# Tuning a minibinder against a bacterial transcriptional regulator

The binder covers a patch near the N-terminus of a bacterial DNA-binding transcriptional regulator, where helices and loops present both hydrophobic and charged side chains. All structures and binding effects described here are computed predictions, not measurements.

Target: MLSEKRRQRILEMLKMEEEAVTGGALAKAFDVSRQVIVQDIAVLRAQGYDILATANGYMLPKPQPSDRYLKAIACRHMGYEEMEEELTIMVDMGAKILDVVVDHPVYGKISRNLMICSRMDVQDFMHKVKTQRAEPLSSLTGGEHIHHLELPSERAYKRMMETLVEKGFFLREVTAT

Starting binder, a 78-residue helical miniprotein: SLSIEELKKEFRRIAKEARLLLIKYSSQGKMSEEDYHRAMRAVSDLRYEFNRTSDKEIKEKITEELKKFKEEVKKEFQ

Folding the sequences together gives this model.
Amino acid sequence: MLSEKRRQRILEMLKMEEEAVTGGALAKAFDVSRQVIVQDIAVLRAQGYDILATANGYMLPKPQPSDRYLKAIACRHMGYEEMEEELTIMVDMGAKILDVVVDHPVYGKISRNLMICSRMDVQDFMHKVKTQRAEPLSSLTGGEHIHHLELPSERAYKRMMETLVEKGFFLREVTAT
Amino acid sequence: SLSIEELKKEFRRIAKEARLLLIKYSSQGKMSEEDYHRAMRAVSDLRYEFNRTSDKEIKEKITEELKKFKEEVKKEFQ
């Protein structure tokens, strides 16, 4: 295998992996010496890739972990007070509220990115909605909407769900695939 | 049974091993470029599906599919 192609595959491997990959594992896989892998890493660094050398091997920094607990749920709320309460319940359990989706009977799916992850974000969002006198997307569907959520754990999800059910906001889980 | 966190760790370990195995067989000339890219995409597709679901049982099934894929690659190309 040509050294440039080997370096490209090393880079692809490090981009795909969430954890560090040892120089020994790379050397074995490519059937080269560890010294060749060390040289390949040096070339990649010289090209501007921020490859970290750790006790567990080489890695690229990731901007955000992608292994968080992902869920989609359908909810219903009516009016600004219920909207704020629903969003607050979610963020209090550590949820990141990625978006809102409505399945409008005429217009089809309508979605907006939210990225709400704190009470402060909820307050800022509610302030914007109220001052713009905007109707929530859910008003188009009688209050029914879907949120895609990132949660820190299954336990956090179950606790969030208990409260949403108690308050009458939960409708159903949505199949992710 | 494994916790969600243990299952994530197990999935990542198997995915890394599968990719290293694909690199090995491709480097030995045992896989065409097309087979290599198709197989690497299959691992990525399984990771995407694993990360998309919050259902532990579905995550377990996807992990078993990854294990099966790795063994099939090993049997076919060694």

Each round mutates the parent sequence, meaning the best binder so far.

## Round 1: S54K

Binder Ser54 sits in a loop and has no steady target contact. In the S54K variant, predicted recognition of the target is poorer. The pose shifts, but lysine finds no steady partner either, so the contacts leave the loss unexplained.

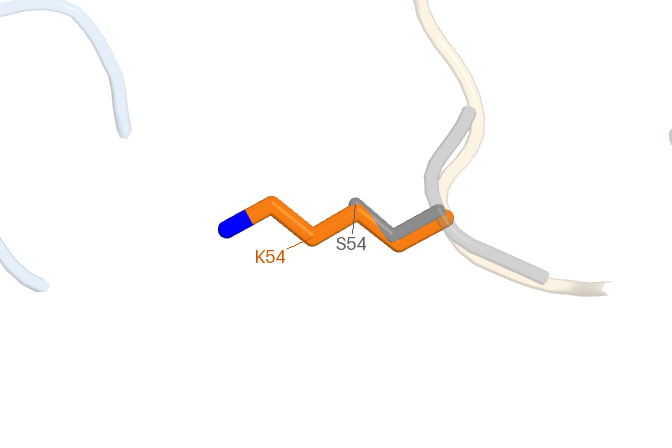
S54K with no target residue nearby; close-ups show the old side chain gray, the new one orange and target residues blue. Throughout, dashed lines are the polar contacts of just the one model drawn; the text follows the consensus of the predictions, so the two can differ.

## Round 2: L20M

Leu20, in binder helix 1, rests against target Met13 and Ala25. Should the binder carry L20M, its affinity is expected to fall sharply. No reliable pose emerges. Long, flexible methionine may fit this hydrophobic spot less well than branched leucine.

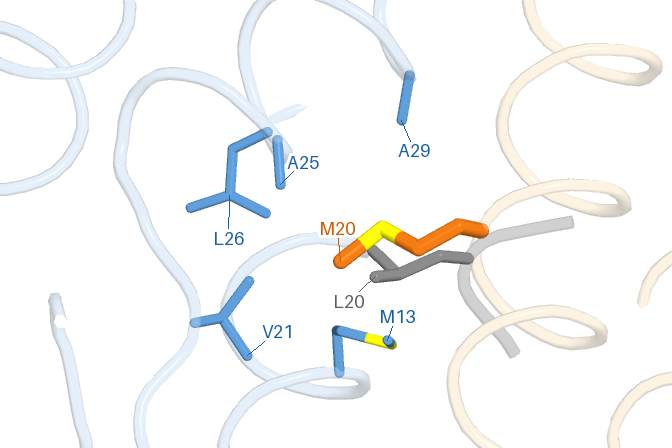
L20M beside target Met13, Val21, Ala25, Leu26 and Ala29.

## Round 3: K16Q

Lys16, in helix 1, lies against target Glu17 and hydrogen-bonds to the Ala20 backbone. K16Q is predicted to improve binding. In a shifted pose, glutamine keeps those contacts, hydrogen-bonds to Glu17 and touches Val21. Its amide seems well matched to this loop, and K16Q enters the parent sequence.

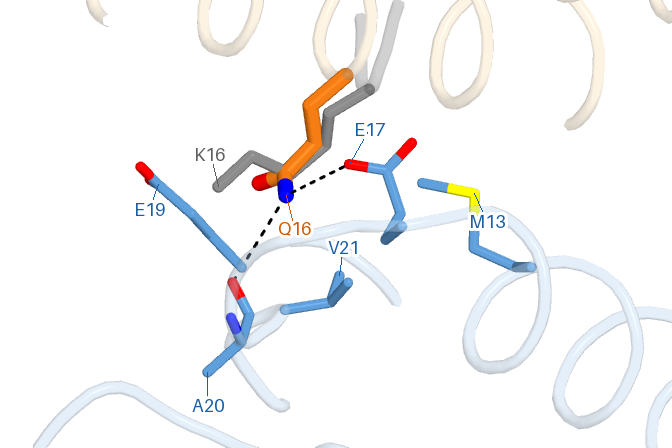
K16Q with target Glu17, Ala20 and Val21.

## Round 4: S26E

Ser26, in helix 1, hydrogen-bonds to target Arg9. After S26E, the modelled affinity is about the same. Glutamate forms salt bridges with target Lys5 and Arg9, while binder Ser27 gains contacts with Met1 and the Ala29 backbone. The cost of desolvating these charges may offset their attraction. The parent stays.

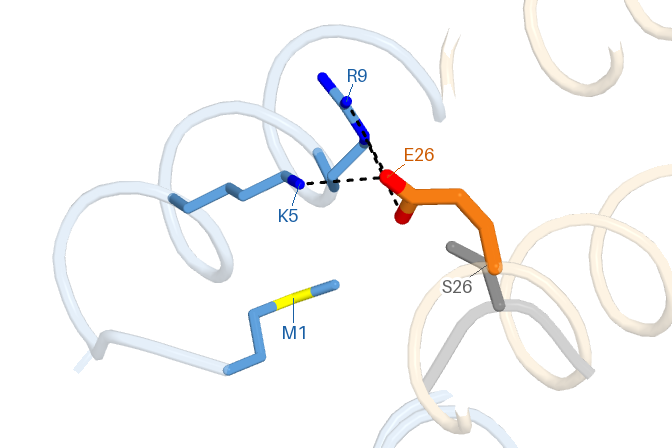
S26E with target Met1, Lys5 and Arg9.

## Round 5: L20M

In the current parent, Leu20 touches target Ala29 as well as Met13 and Ala25. The L20M variant's affinity is estimated to be far below the parent's. Again the pose is uncertain, reinforcing the inference that shape matters here as well as hydrophobicity.

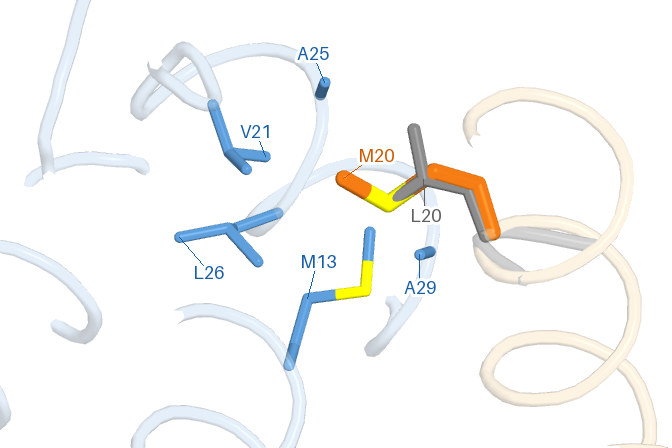
L20M among target Met13, Ala25 and Ala29.

## Round 6: Q16H

Binder Gln16 contacts target Glu17, Val21 and the Ala20 backbone. In the Q16H variant, computed recognition is poorer. The pose moves, and histidine keeps the Glu17 and Val21 contacts but loses the hydrogen bond to Ala20. A rigid ring may be unable to reach both polar partners.

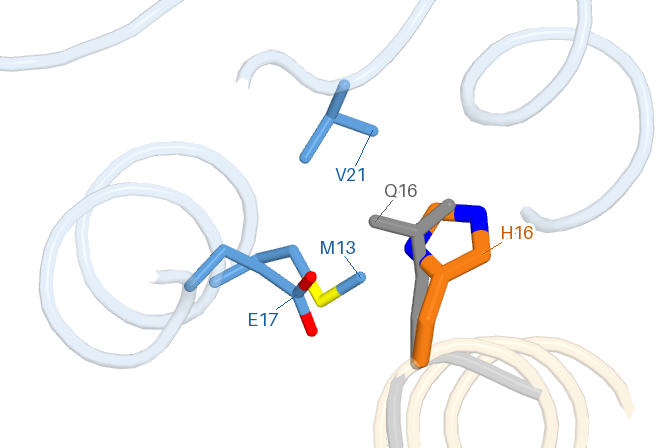
Q16H near target Met13, Glu17 and Val21.

## Round 7: Q16N, R19N and R52K

Binder Gln16 holds the target loop, Arg19 lies across target Met13 and Met16 and salt-bridges to Glu17, and Arg52 in helix 2 has no lasting contact. Should the binder carry Q16N, R19N and R52K, its predicted affinity will drop steeply. The complex cannot be placed reliably. The shorter asparagines may fall short of their partners, though no mutation can be singled out.

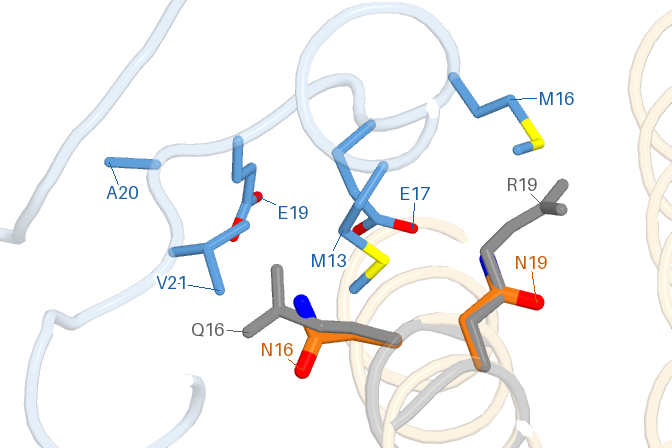
Q16N and R19N with target Met13, Met16, Glu17 and Ala20.

## Round 8: S27N

Ser27, in helix 1, only grazes target Met1, Arg9, Ala29 and Phe30. S27N probably improves binding, according to the prediction. Asparagine nestles against Met1 and Phe30 and hydrogen-bonds to the Phe30 backbone, plausibly anchoring this end of the helix. The pose shifts, and binder Tyr48 meets target Met115. S27N is carried forward.

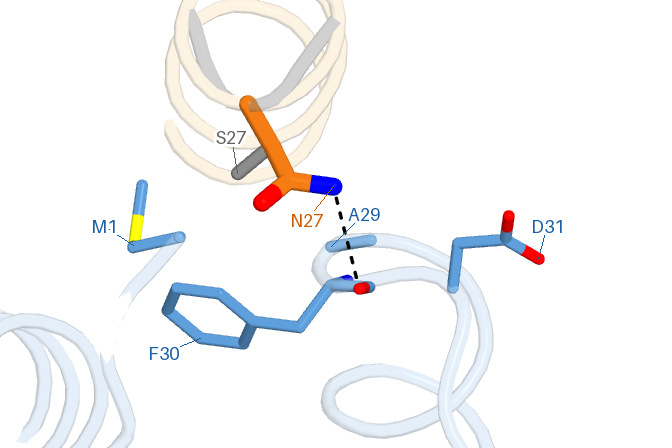
S27N with target Met1, Ala29, Phe30 and Asp31.

## Round 9: R19M, N27I and Y36E

Binder Arg19 spans target Met13, Met16 and Glu17, Asn27 holds Met1 and Phe30, and Tyr36 in helix 2 leans on Arg9. After R19M, N27I and Y36E, the predicted affinity is much lower.

Methionine only brushes arginine's former partners, and isoleucine keeps the packing but cannot make the backbone hydrogen bond. Binder Glu36 and Arg47 gain salt bridges to target Arg9 and Glu17, respectively. However, binder Ser26 and Glu33 lose their bonds to Arg9, and Ile23 leaves Met13. These losses seem to outweigh the gains, but the blame cannot be apportioned.

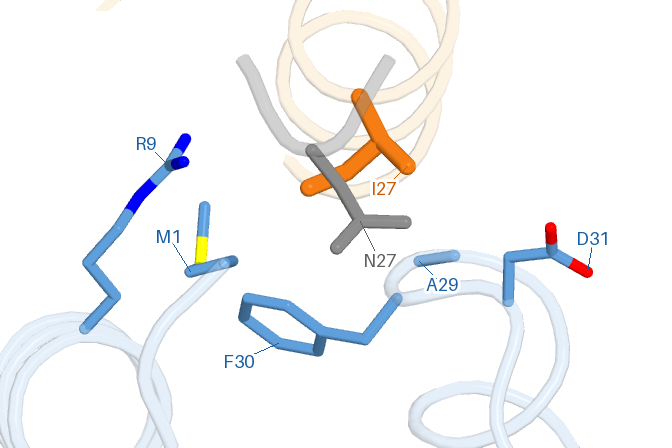
N27I with target Met1, Arg9 and Phe30.

## Round 10: H37K

His37, in helix 2, hydrogen-bonds to target Asp121 and Asp124, outside the main patch. The H37K variant's affinity is estimated to be close to the parent's. Lysine has no steady partner in the shifted pose, and binder Tyr48 leaves Met115, suggesting these outlying contacts add little. The parent is unchanged.

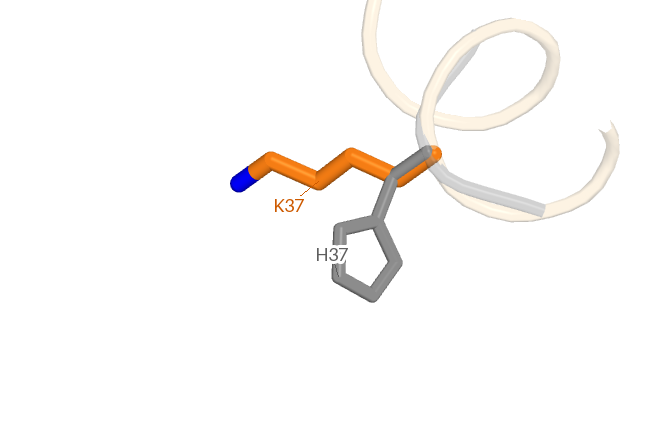
H37K, with no target residue close enough to draw.

## Round 11: N27D

Binder Asn27 touches target Met1 and Phe30 and hydrogen-bonds to the latter's backbone. In the N27D variant, modelled recognition is poorer. Aspartate retains the packing, but the hydrogen bond disappears, as does binder Tyr48's contact with Met115. A carboxylate cannot donate a hydrogen bond, so asparagine's donor is probably what matters.

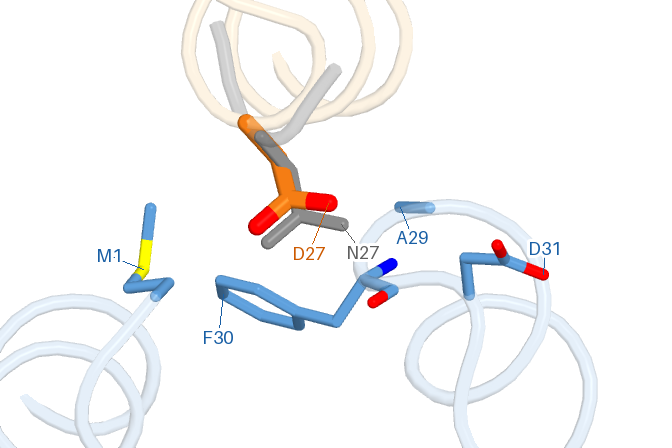
N27D beside target Met1, Phe30 and Asp31.

## Round 12: R19K

Binder Arg19 covers target Met13 and Met16 and pairs with Glu17. Should the binder carry R19K, its affinity is expected to fall greatly. Lysine keeps all these contacts, and only binder Tyr48's contact with Met115 goes, so the contacts do not explain the size of the drop. Arginine's broad, flat guanidinium may simply fit better.

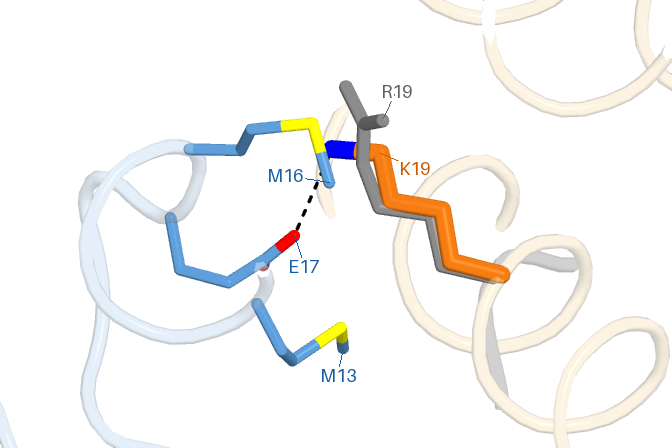
R19K with target Met13, Met16 and Glu17.

## Round 13: I23Y, E49H and N51R

Ile23, in helix 1, fits against target Met13, Ala29 and Phe30. In helix 2, Glu49 and Asn51 merely skim target Asn113 and Glu18, respectively. Together, I23Y, E49H and N51R are predicted to impair binding severely. No dependable pose results. Bulky tyrosine could crowd the hydrophobic patch, although its effect is not isolated.

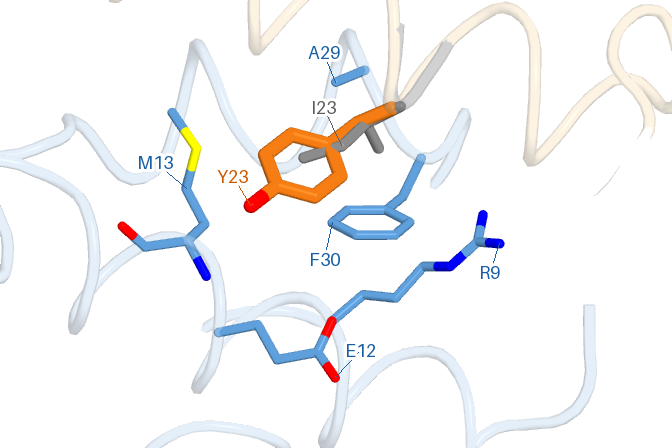
I23Y among target Arg9, Met13, Ala29 and Phe30.

## Round 14: S26E, H37Y and R47G

Binder Ser26 hydrogen-bonds to target Arg9, and His37 to Asp121 and Asp124. Arg47, in helix 2, touches target Glu18 and bonds to the Met16 backbone, but lies near the like-charged Lys96. After S26E, H37Y and R47G, the computed affinity is higher.

In a shifted pose, binder Glu26 salt-bridges to Lys5 and Arg9, Tyr37 packs against and hydrogen-bonds to Arg9 and Glu12, and Gly47 makes no steady contact. Binder Glu33 loses Lys5, and Tyr48 loses Met115. S26E alone changed little in an earlier parent, so the tyrosine's contacts or relief of repulsion may contribute, but neither is tested separately. All three mutations join the parent.

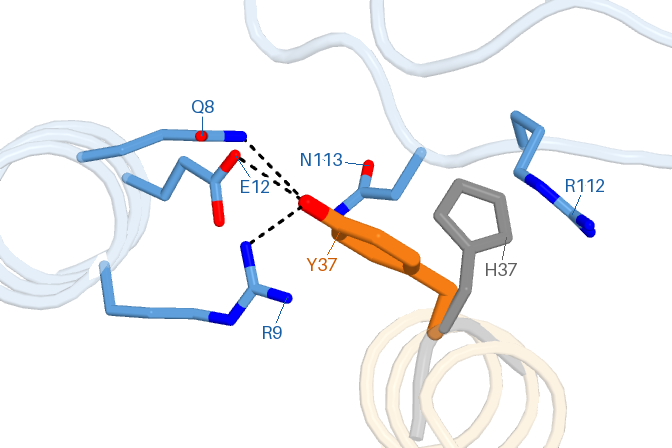
H37Y with target Gln8, Arg9 and Glu12.

## Round 15: R12N

Arg12, in helix 1, packs against and salt-bridges to target Glu18 and Glu19. The R12N variant's affinity is estimated to be lower than the parent's. The pose shifts, leaving asparagine touching only Glu18. This acidic loop appears to prefer a long, positive side chain.

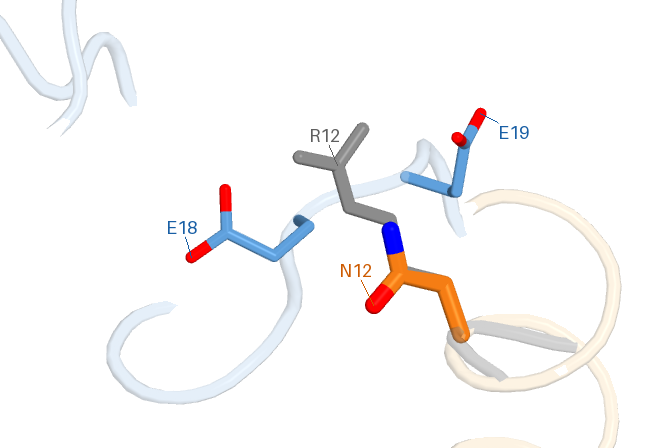
R12N with target Glu18 and Glu19.

## Round 16: F77Y

Phe77, in binder helix 3, has no steady target contact. In the F77Y variant, predicted recognition is essentially intact. Although the pose shifts, tyrosine also stays clear of the target, which likely explains the indifference. The parent is retained.

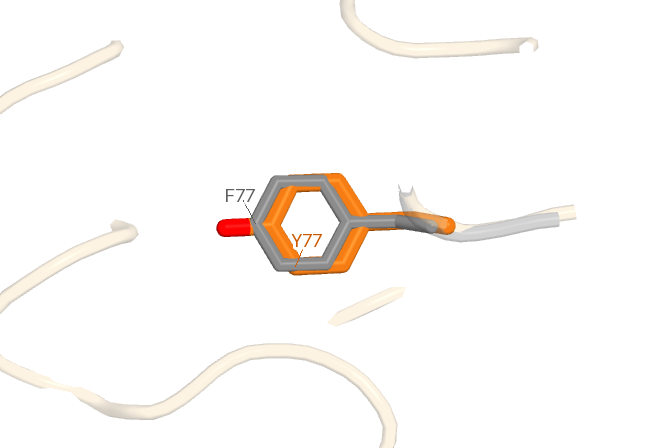
F77Y, with no target residue within drawing range.

## What the target wants

The best design comes from round 14 and carries K16Q, S26E, S27N, H37Y and R47G. It is predicted to bind far better than the starting binder, with a confidently modelled interface.

Final binder: SLSIEELKKEFRRIAQEARLLLIKYENQGKMSEEDYYRAMRAVSDLGYEFNRTSDKEIKEKITEELKKFKEEVKKEFQ

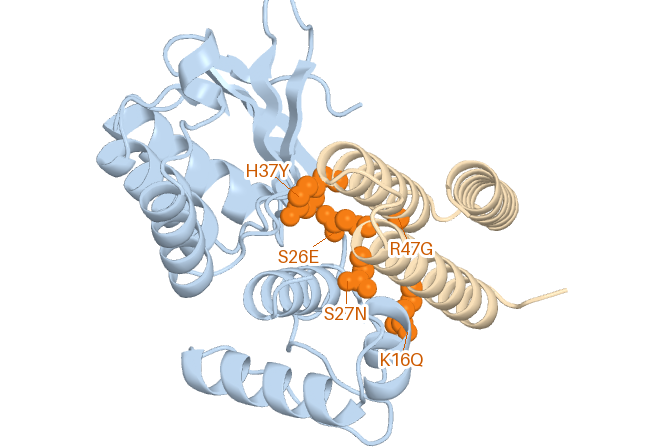
The final complex, with the target pale blue, the binder pale orange and mutated side chains as orange spheres.

The predictions favor a helix 1 that lays branched hydrophobic residues, Leu20 and Ile23, over target Met13, Ala25, Ala29 and Phe30. Along the target's acidic loop, they favor binder Arg12 for Glu18 and Glu19, and Arg19 for Glu17 and the neighboring methionines. Neutral amides at binder positions 16 and 27, glutamine and asparagine respectively, reach the target backbone at Ala20 and Phe30.

Binder Glu26, Glu33, Tyr36 and Tyr37 surround target Arg9, while Lys24 touches Ala29 and Met40 touches Met16, though their individual benefits are unproven.

The predictions argue against methionine at binder position 20, lysine at 19, asparagine at 12, histidine at 16 and aspartate at 27. On this surface, even a chemically similar replacement can be costly, and extra salt bridges alone do not assure better predicted binding.